# Fitting an antibody to a DUF2087 domain

This site poses a problem of mixed chemistry: hydrophobic side chains that favor burial lie beside charged and polar groups that need water or a partner. It belongs to a DUF2087 domain-containing protein from Rothia, and the binder is an antibody Fv. All structures and binding changes here are computed predictions, not experimental observations.

Target sequence: MMDNVQNILPVIAALANGESREMYAKVIVQDVPKTPNYRDRKLLARLEAVRLIEKSEDGLWQVTEVFSDYLSLLKSAKNQVTDDVERFLVKGRVHTWPSRAQDKNALLRWILQKSIPASEQFSEREVNERIRRYTDDPALVRRYGVDHGILERDPATQIYRRI

Starting binder: VH: QVQLQQSGPELVRPGASVKMSCKASGYTHTNLAIHWVKQRPGQALEWIGMIAAAYDLFTLNQKFRGKATLNVDKSSNTAYMQLSSLTSEDSAVYYCARLLQGALYWGQGTTLTVSS VL: DIQMTQSPASLSASVGETVTITCRASENIKDYLTWYQQKQGKSPQLLVYNADQLEEGVPSRFSGSGSGTQFSLKINSLQPEDFGGYFCQHRYNGRFTFGGGTKLEVK

This is the structural model for those sequences.
């Protein structure tokens, strides 16, 4: 990854502040004077520091494409993960497990993510049924999830939960 | 500088409709947003609404819903306002205006007279 | 919506006098208040923005003050060209709110 998507956090934090958000709206509608007062200059500087706004060549404040840039980064990251593991599927199912450990682990984690929603509880039967959509060996995937801390199992009840 | 040229005076009968224009000339930024304002003789200014074609944004004062319709022709940099079902209460000067760097640039106004 | 209450509605004064016009907002609007002059038959002209910032080219005899809900426009030593209309404006999310206006007439 060339850029860190976590760099969006300061952008979100700036717009979570009501005064900064109001100033951002003023930039959008061209309601920022040529010589803003001290308070407004501080708000503009904060917005500029996180690349929400910029000055044009004509000296006008304008909004940037920062959200489009981060949306593209998020889409590329999602597509890369999908493309990598989906090459091992035939009609949506594992036919032959990858021989490289890295690829096998990625596929196992992908199946768990697709099969078991976060924050829900399932019986062992339900876990196996959900995983069986992707493989004839649900026990392999289920045991991998427990061994790697992806699933938590209560041995008294046989109830599974996604961590 | 942005210059706003409005269409000429209108004399119309009650119940008719009228369409007035506001043409922007000179340096125009892609973010062209036009506000419309009504002023009856001896009365305060009333904001009618705003249209900003660059953002596909349209906002109308609730008082003017069903009365005013705003449009922009980007190829000619001309904003239009249509007023329908005219009554004597619609007799006023109508201004278009644009914000740039916190300053409003006003057109010269269009006088509408609704008379039988 | 925010209401702007402007007073007085009408004011008579002589050249050389000092006058004050006021606007009150129905809620706190910080310093986001603008003053305009409007001559008879003309479009409005900007005088003061952000409550107290004089627009370039406006004579220094004009001054604005206030914040929150109470605002004033002061004109020192009136000149013949100062007679006409005055009004305040608040802008929020692209929406305009106007004061009722003040007609400044020569005595």
């Amino acid at each position: 990854m060339m850029d860190n998507v976590q760099n969006i956090l300061p952008v979100i934090a700036a717009l979570a502040n009501g005064e900064s958000r109001e100033m951002y709206a003023k930039v959008i509608v061209q309601d920022v004077p040529k010589t803003p007062n001290y308070r407004d200059r501080k708000l503009l500087a904060r917005l500029e520091a996180v690349r929400l706004i910029e000055k044009s060549e004509d000296g006008l404040w304008q909004v940037t494409e920062v959200f489009s840039d981060y949306l593209s980064l998020l889409k590329s990251a999602k597509n890369q993960v999908t493309d990598d593991v989906e090459r091992f599927l035939v009609k949506g199912r594992v036919h032959t497990w990858p021989s490289r450990a890295q690829d096998k682990n990625a596929l196992l984690r992908w199946i768990l993510q697709k099969s078991i929603p976060a924050s829900e509880q399932f019986s062992e039967r339900e876990v196996n049924e959900r995983i069986r959509r992707y493989t004839d060996d649900p026990a392999l995937v289920r045991r991998y999830g427990v061994d790697h801390g992806i699933l938590e199992r209560d041995p008294a009840t046989q109830i599974y939960r996604r961590i | 500088q942005v210059q706003l040229q409005q269409s000429g005076p209108e004399l119309v009968r009650p119940g008719a409709s009228v369409k007035m224009s506001c043409k922007a000339s000179g340096y125009t930024h892609t973010n062209l947003a036009i506000h419309w304002v009504k002023q009856r003789p001896g009365q305060a200014l009333e904001w009618i609404g705003m249209i900003a074609a660059a953002y596909d944004l349209f906002t109308l004062n609730q008082k003017f819903r069903g009365k005013a319709t705003l449009n922009v022709d980007k190829s000619s940099n001309t904003a239009y306002m249509q007023l329908s079902s005219l009554t004597s209460e619609d007799s006023a000067v109508y201004y278009c205006a644009r914000l740039l760097q916190g300053a409003l640039y006003w057109g010269q106004g269009t006088t509408l007279t609704v008379s039988s | 919506d925010i209401q702007m209450t402007q007073s007085p509605a009408s004011l008579s004064a002589s050249v050389g006098e000092t006058v004050t016009i006021t606007c009150r907002a129905s809620e706190n609007i910080k310093d986001y208040l603008t003053w305009y002059q409007q001559k008879q038959g003309k479009s409005p002209q900007l005088l003061v923005y952000n409550a107290d910032q004089l627009e370039e080219g406006v004579p220094s005899r004009f001054s604005g003050s206030g914040s929150g809900t109470q605002f004033s426009l002061k004109i020192n030593s009136l000149q013949p060209e100062d007679f006409g209309g005055y009004f305040c404006q608040h802008r929020y999310n692209g929406r305009f709110t106007f004061g009722g206006g003040t007609k400044l007439e020569v005595k």

H: and L: mark the binder's heavy and light chains, each numbered sequentially; unprefixed residues are the target's. Each mutant is built on and compared with the baseline, the best design so far.

## Mutant 1

Q: What does methionine in place of H:Leu99, in CDR-H3, do?

A: Predicted affinity falls. Leucine packs against Asp31, while the more flexible methionine also reaches Gln30. These contacts do not explain the loss.

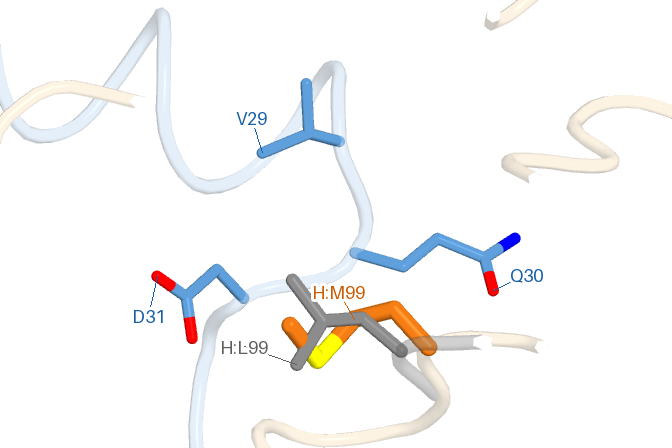
Methionine in place of H:Leu99 near Val29, Gln30 and Asp31, with the old side chain gray, the new orange and the target blue. Throughout, dashed lines are the polar contacts of just the one model drawn; the text follows the consensus of the predictions, so the two can differ.

## Mutant 2

Q: What if glutamine in place of H:Asn31, in CDR-H1, accompanies methionine in place of H:Leu99?

A: Predicted binding is weaker. Asparagine only grazes Ile28 and Gln30; glutamine hydrogen-bonds to Gln30 and packs against Gln62. However, the salt bridges from L:Lys30 to Glu22 and L:Asp31 to Arg39 disappear, perhaps outweighing that gain.

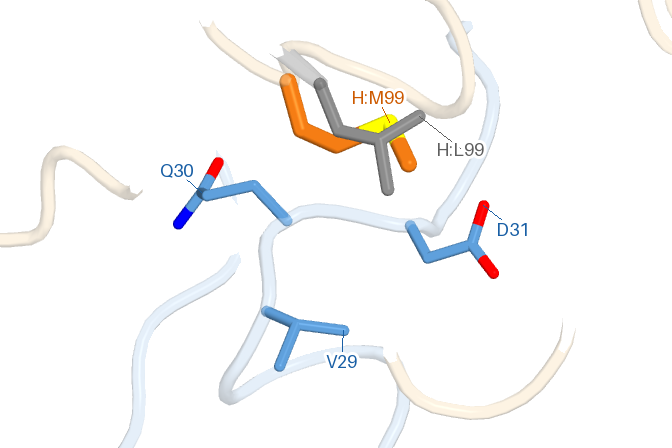
Methionine in place of H:Leu99, beside Val29, Gln30 and Asp31.

## Mutant 3

Q: How do aspartate in place of H:Tyr55 (CDR-H2) and leucine in place of H:Gln101 (CDR-H3) fare?

A: They are expected to reduce affinity sharply, and no reliable pose emerges. Tyrosine had rested on Ile28, a poor partner for a charge. Glutamine had packed against Lys34 and Leu60 and made a backbone hydrogen bond with Gln30. Either mutation could be responsible.

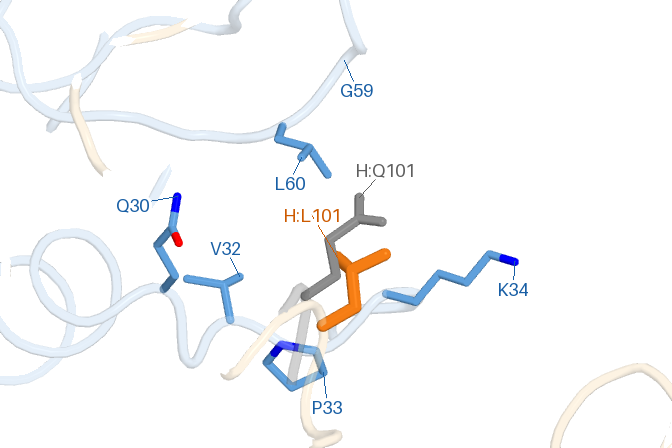
Leucine in place of H:Gln101, near Gln30, Lys34 and Leu60.

## Mutant 4

Q: What about aspartate in place of H:Asn31 with serine in place of H:Gly102?

A: Predicted affinity plunges, and the binder cannot be placed confidently. The CDR-H3 glycine had bonded backbone to backbone with Gln30, an arrangement a side chain might disturb. The new charge beside the target may also contribute.

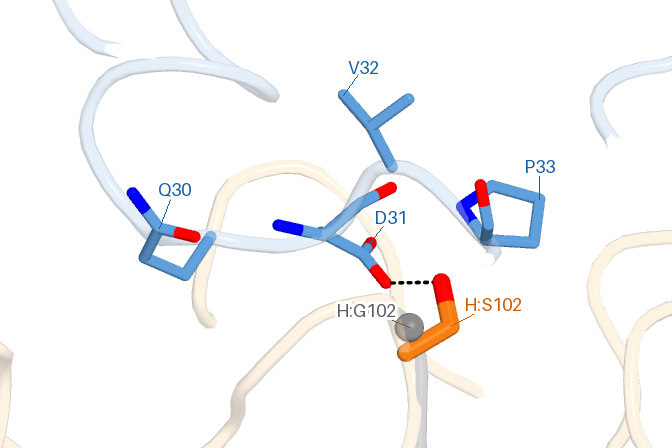
Serine in place of H:Gly102, near Gln30 and Asp31.

## Mutant 5

Q: In CDR-L3, what follows from glutamine in place of L:Tyr92 and alanine in place of L:Phe96?

A: Predicted binding is stronger, and this becomes the baseline. Position 92 only brushes Glu22 before and after, and position 96 has no persistent target contact. Yet H:Ala33 and H:Leu99 now pack against Val29, and H:Asn31 gains a backbone hydrogen bond to Gln30. Removing aromatic bulk may let the heavy chain settle differently, though neither mutation can be credited alone.

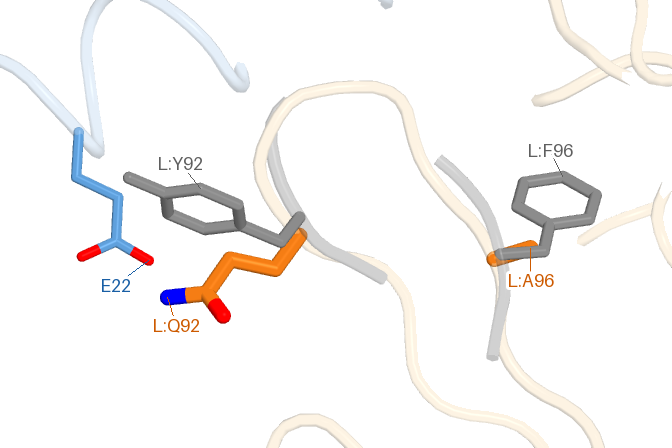
Glutamine in place of L:Tyr92 and alanine in place of L:Phe96, shown with Glu22.

## Mutant 6

Q: What is the effect of tyrosine in place of H:Leu100 (CDR-H3) plus lysine in place of L:Tyr32 (CDR-L1)?

A: The mutant is expected to be a weaker binder. Position 100 packs against Leu60 either way. L:Tyr32 had lain against Lys26 and hydrogen-bonded to Asp40. Lysine forms a salt bridge with Asp40 but brings positive charge close to Lys26, a plausible cost.

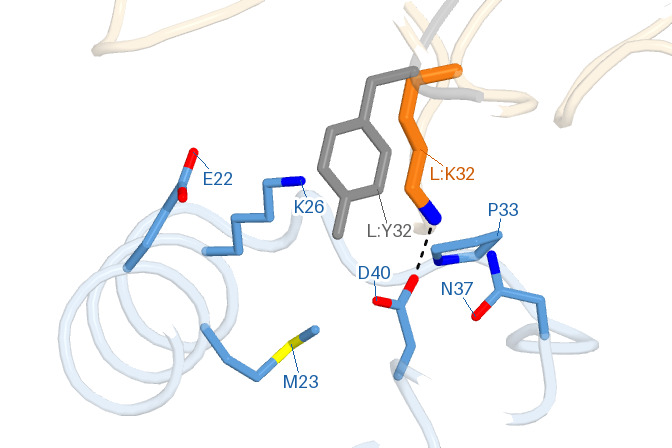
Lysine in place of L:Tyr32, near Lys26 and Asp40.

## Mutant 7

Q: Does serine in place of H:His29, in CDR-H1, matter?

A: Predicted affinity hardly moves, so the baseline stands. Histidine hydrogen-bonds to Asp58 and packs against Leu60, whereas serine keeps no stable contact. Those interactions apparently contribute little here.

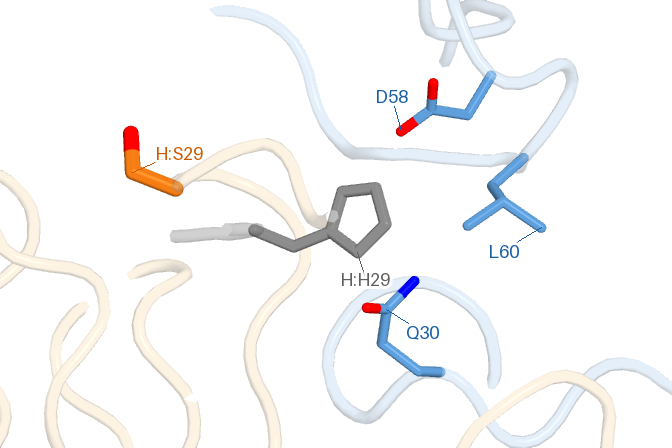
Serine in place of H:His29, with Gln30, Asp58 and Leu60.

## Mutant 8

Q: What do glutamine in place of H:Tyr27 (CDR-H1) and asparagine in place of L:Arg91 (CDR-L3) do?

A: Predicted binding is essentially unchanged. Position 27 goes from no lasting contact to grazing Asp58. Arginine's salt bridge with Asp31 gives way to simple packing, perhaps offset by a new backbone hydrogen bond between H:Gln101 and Lys34.

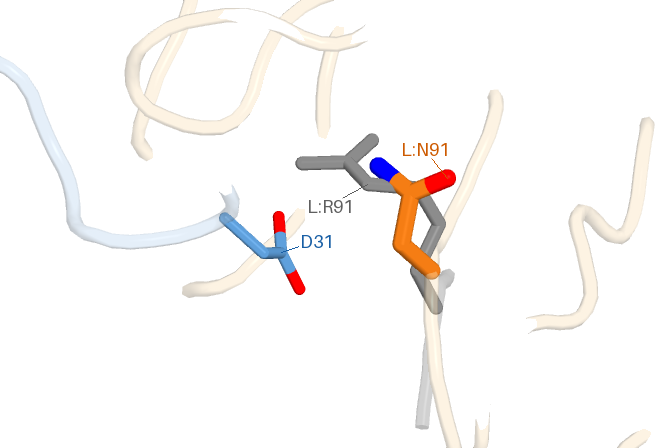
Asparagine in place of L:Arg91, beside Asp31.

## Mutant 9

Q: And asparagine in place of both H:His29 and L:Arg91?

A: Predicted affinity again holds level. The histidine's bond to Asp58 and the arginine's salt bridge with Asp31 both go, while H:Gln101 again bonds with the Lys34 backbone. Neither original side chain seems essential in this baseline.

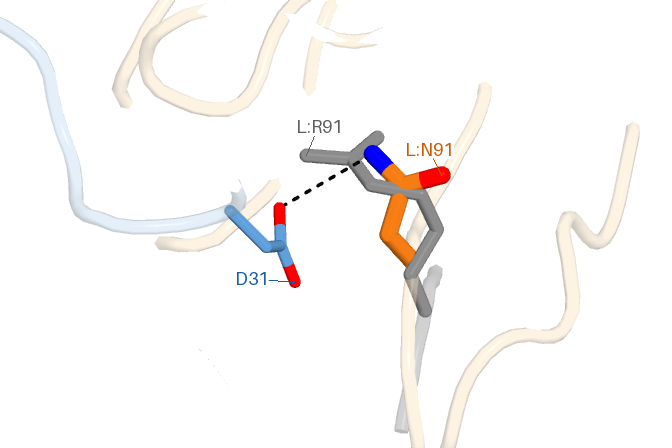
Asparagine in place of L:Arg91, shown with Asp31.

## Mutant 10

Q: How does tryptophan in place of L:Tyr32 fare?

A: It is expected to reduce affinity. The larger ring packs against Glu22 and Lys26 but loses tyrosine's hydrogen bond to Asp40, and H:Ala33 leaves Val29. The extra bulk may alter how the binder sits.

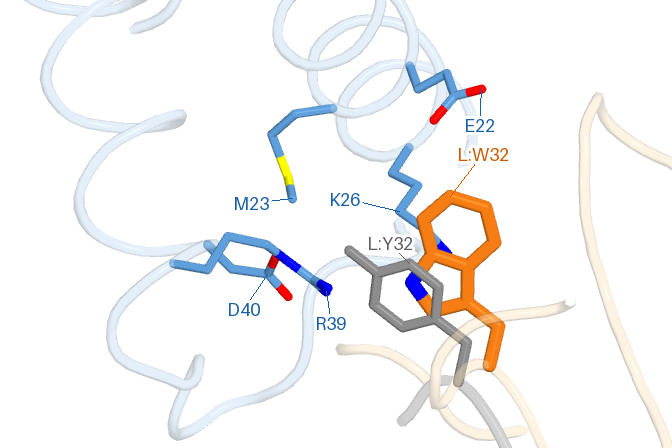
Tryptophan in place of L:Tyr32, near Glu22, Lys26 and Asp40.

## Mutant 11

Q: What does methionine in place of H:Leu99 do on the current baseline?

A: Predicted affinity rises, and the mutation is kept. Leucine packs against Val29 and Asp31; methionine favors Gln30. In CDR-H2, H:Ala54 gains packing against Ile28 and H:Tyr55 against Tyr24. Only the CDR-L3 mutations separate this from mutant 1, so they may permit a fit that suits methionine.

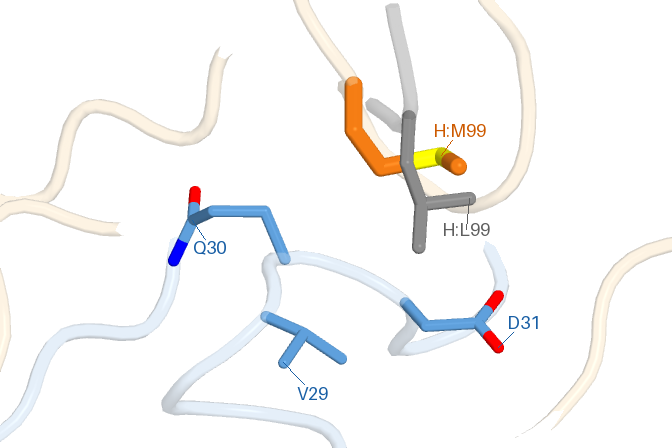
Methionine in place of H:Leu99, with Val29, Gln30 and Asp31.

## Mutant 12

Q: What comes of phenylalanine in place of H:Tyr27 and aspartate in place of H:Asn31?

A: Predicted binding is much weaker. Position 27 loses its faint touch on Asp58, and position 31 trades packing against Gln62 for a backbone hydrogen bond to Gln30. The pose moves, separating H:Ala54 from Ile28 and breaking H:Tyr55's hydrogen bond to Tyr24. Aspartate at 31, shared with mutant 4, is suspect but never tested alone.

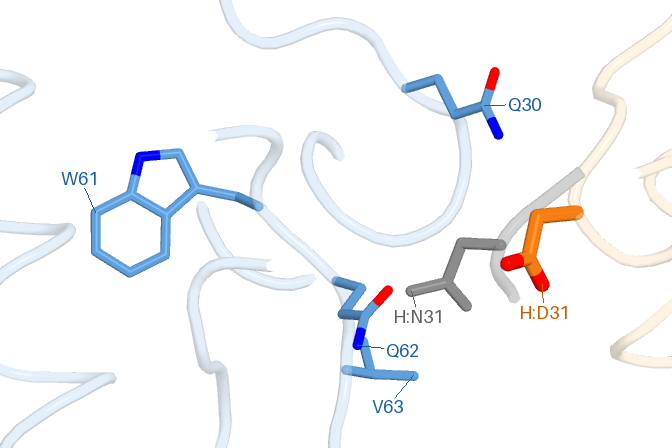
Aspartate in place of H:Asn31, near Gln30 and Gln62.

## Mutant 13

Q: In CDR-H2, what about threonine in place of H:Tyr55 and proline in place of H:Leu57?

A: Together they are expected to reduce affinity. Tyrosine spans Tyr24, Ile28 and Val63 and hydrogen-bonds to Tyr24; threonine reaches only Ile28. Proline gives up leucine's contact with Ile28. Poorer coverage of this hydrophobic patch is the likely cause.

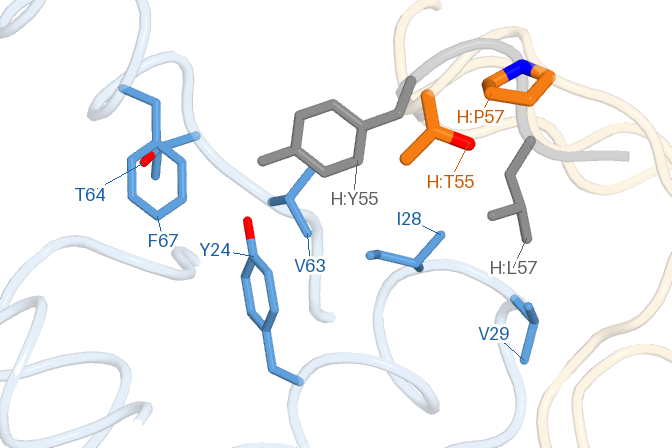
Threonine in place of H:Tyr55 and proline in place of H:Leu57, near Tyr24, Ile28 and Val63.

## Mutant 14

Q: What does histidine in place of L:Tyr32 change?

A: Predicted affinity stays about the same, and tyrosine is retained. In this baseline it hydrogen-bonds to Lys26, which histidine scarcely reaches. The bond seems dispensable; a modest, mostly neutral ring may suffice.

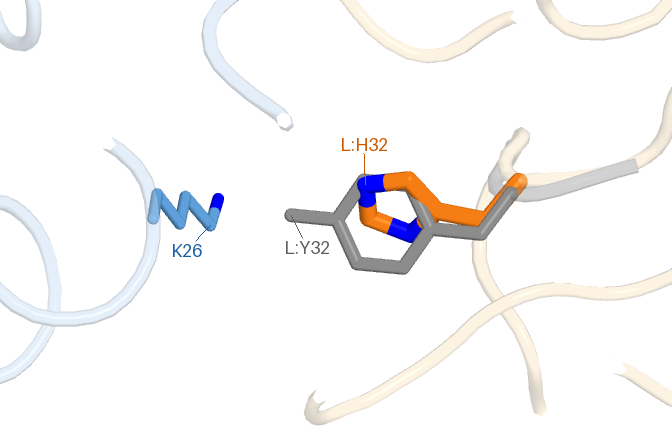
Histidine in place of L:Tyr32, beside Lys26.

## Mutant 15

Q: What does glutamine in place of H:Asn31 do now?

A: It is expected to enhance affinity, giving a new baseline. Asparagine merely packs against Gln62. Glutamine, one methylene longer, adds a backbone hydrogen bond with Gln62 and bonds to Val63's backbone. Nearby, H:Tyr27 packs against Asp58 and Leu60, and H:His29 gains a backbone bond with Asp58. Mutant 2 lacked the CDR-L3 mutations, which may explain why its glutamine bonded to Gln30 instead.

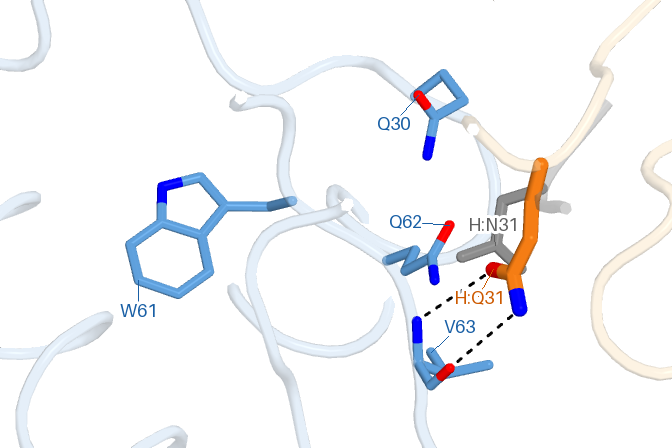
Glutamine in place of H:Asn31, near Gln62 and Val63.

## Mutant 16

Q: What is the effect of aspartate in place of H:Ala54?

A: Predicted affinity falls steeply. Alanine packs against Ile28, but aspartate finds no lasting partner, and CDR-H1 loses contacts with Glu57 and Asp58. Shedding water from a carboxylate beside a hydrophobic patch is probably too costly.

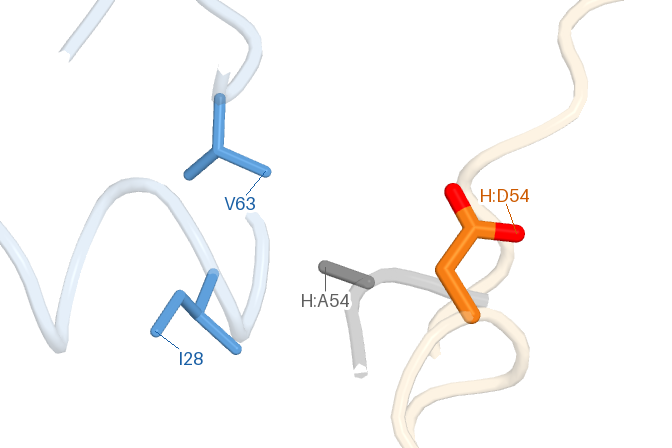
Aspartate in place of H:Ala54, near Ile28 and Val63.

## What this target wants

The best design is mutant 15, expected to be a far stronger binder than the start, with a confidently modelled interface. It carries H:Gln31, H:Met99, L:Gln92 and L:Ala96.

Final binder: VH: QVQLQQSGPELVRPGASVKMSCKASGYTHTQLAIHWVKQRPGQALEWIGMIAAAYDLFTLNQKFRGKATLNVDKSSNTAYMQLSSLTSEDSAVYYCARMLQGALYWGQGTTLTVSS VL: DIQMTQSPASLSASVGETVTITCRASENIKDYLTWYQQKQGKSPQLLVYNADQLEEGVPSRFSGSGSGTQFSLKINSLQPEDFGGYFCQHRQNGRATFGGGTKLEVK

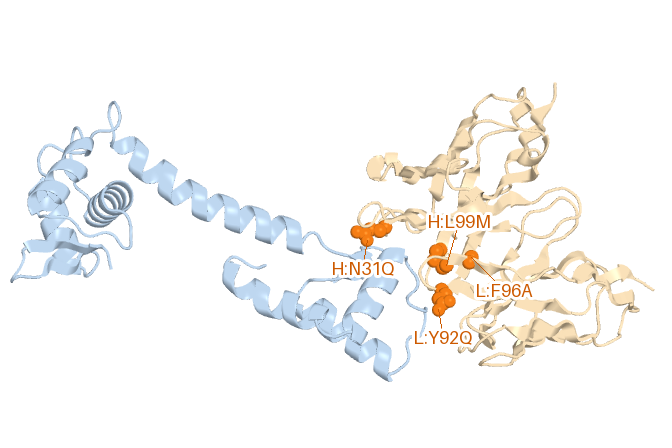
The final complex, with the target pale blue, the binder pale orange and mutated side chains as orange spheres.

The predictions favor hydrophobic cover for Tyr24, Ile28 and Val63, supplied by small H:Ala54, aromatic H:Tyr55 and aliphatic H:Leu57. They also favor a long, neutral amide at H:31 to bond with the Gln62–Val63 strand and flexible methionine at H:99 against Gln30, both only alongside the smaller CDR-L3 residues. H:Gln101 and H:Gly102 hold the Gln30 backbone and seem worth preserving.

H:His29 and L:Arg91 appear more negotiable, at least in the baseline where they were tested, and L:32 accepts tyrosine or histidine. The predictions argue against aspartate at H:54 and tryptophan at L:32. Less certainly, because these changes came in pairs, they disfavor aspartate at H:31 or H:55, lysine at L:32, and trimming the side chains that cover Ile28.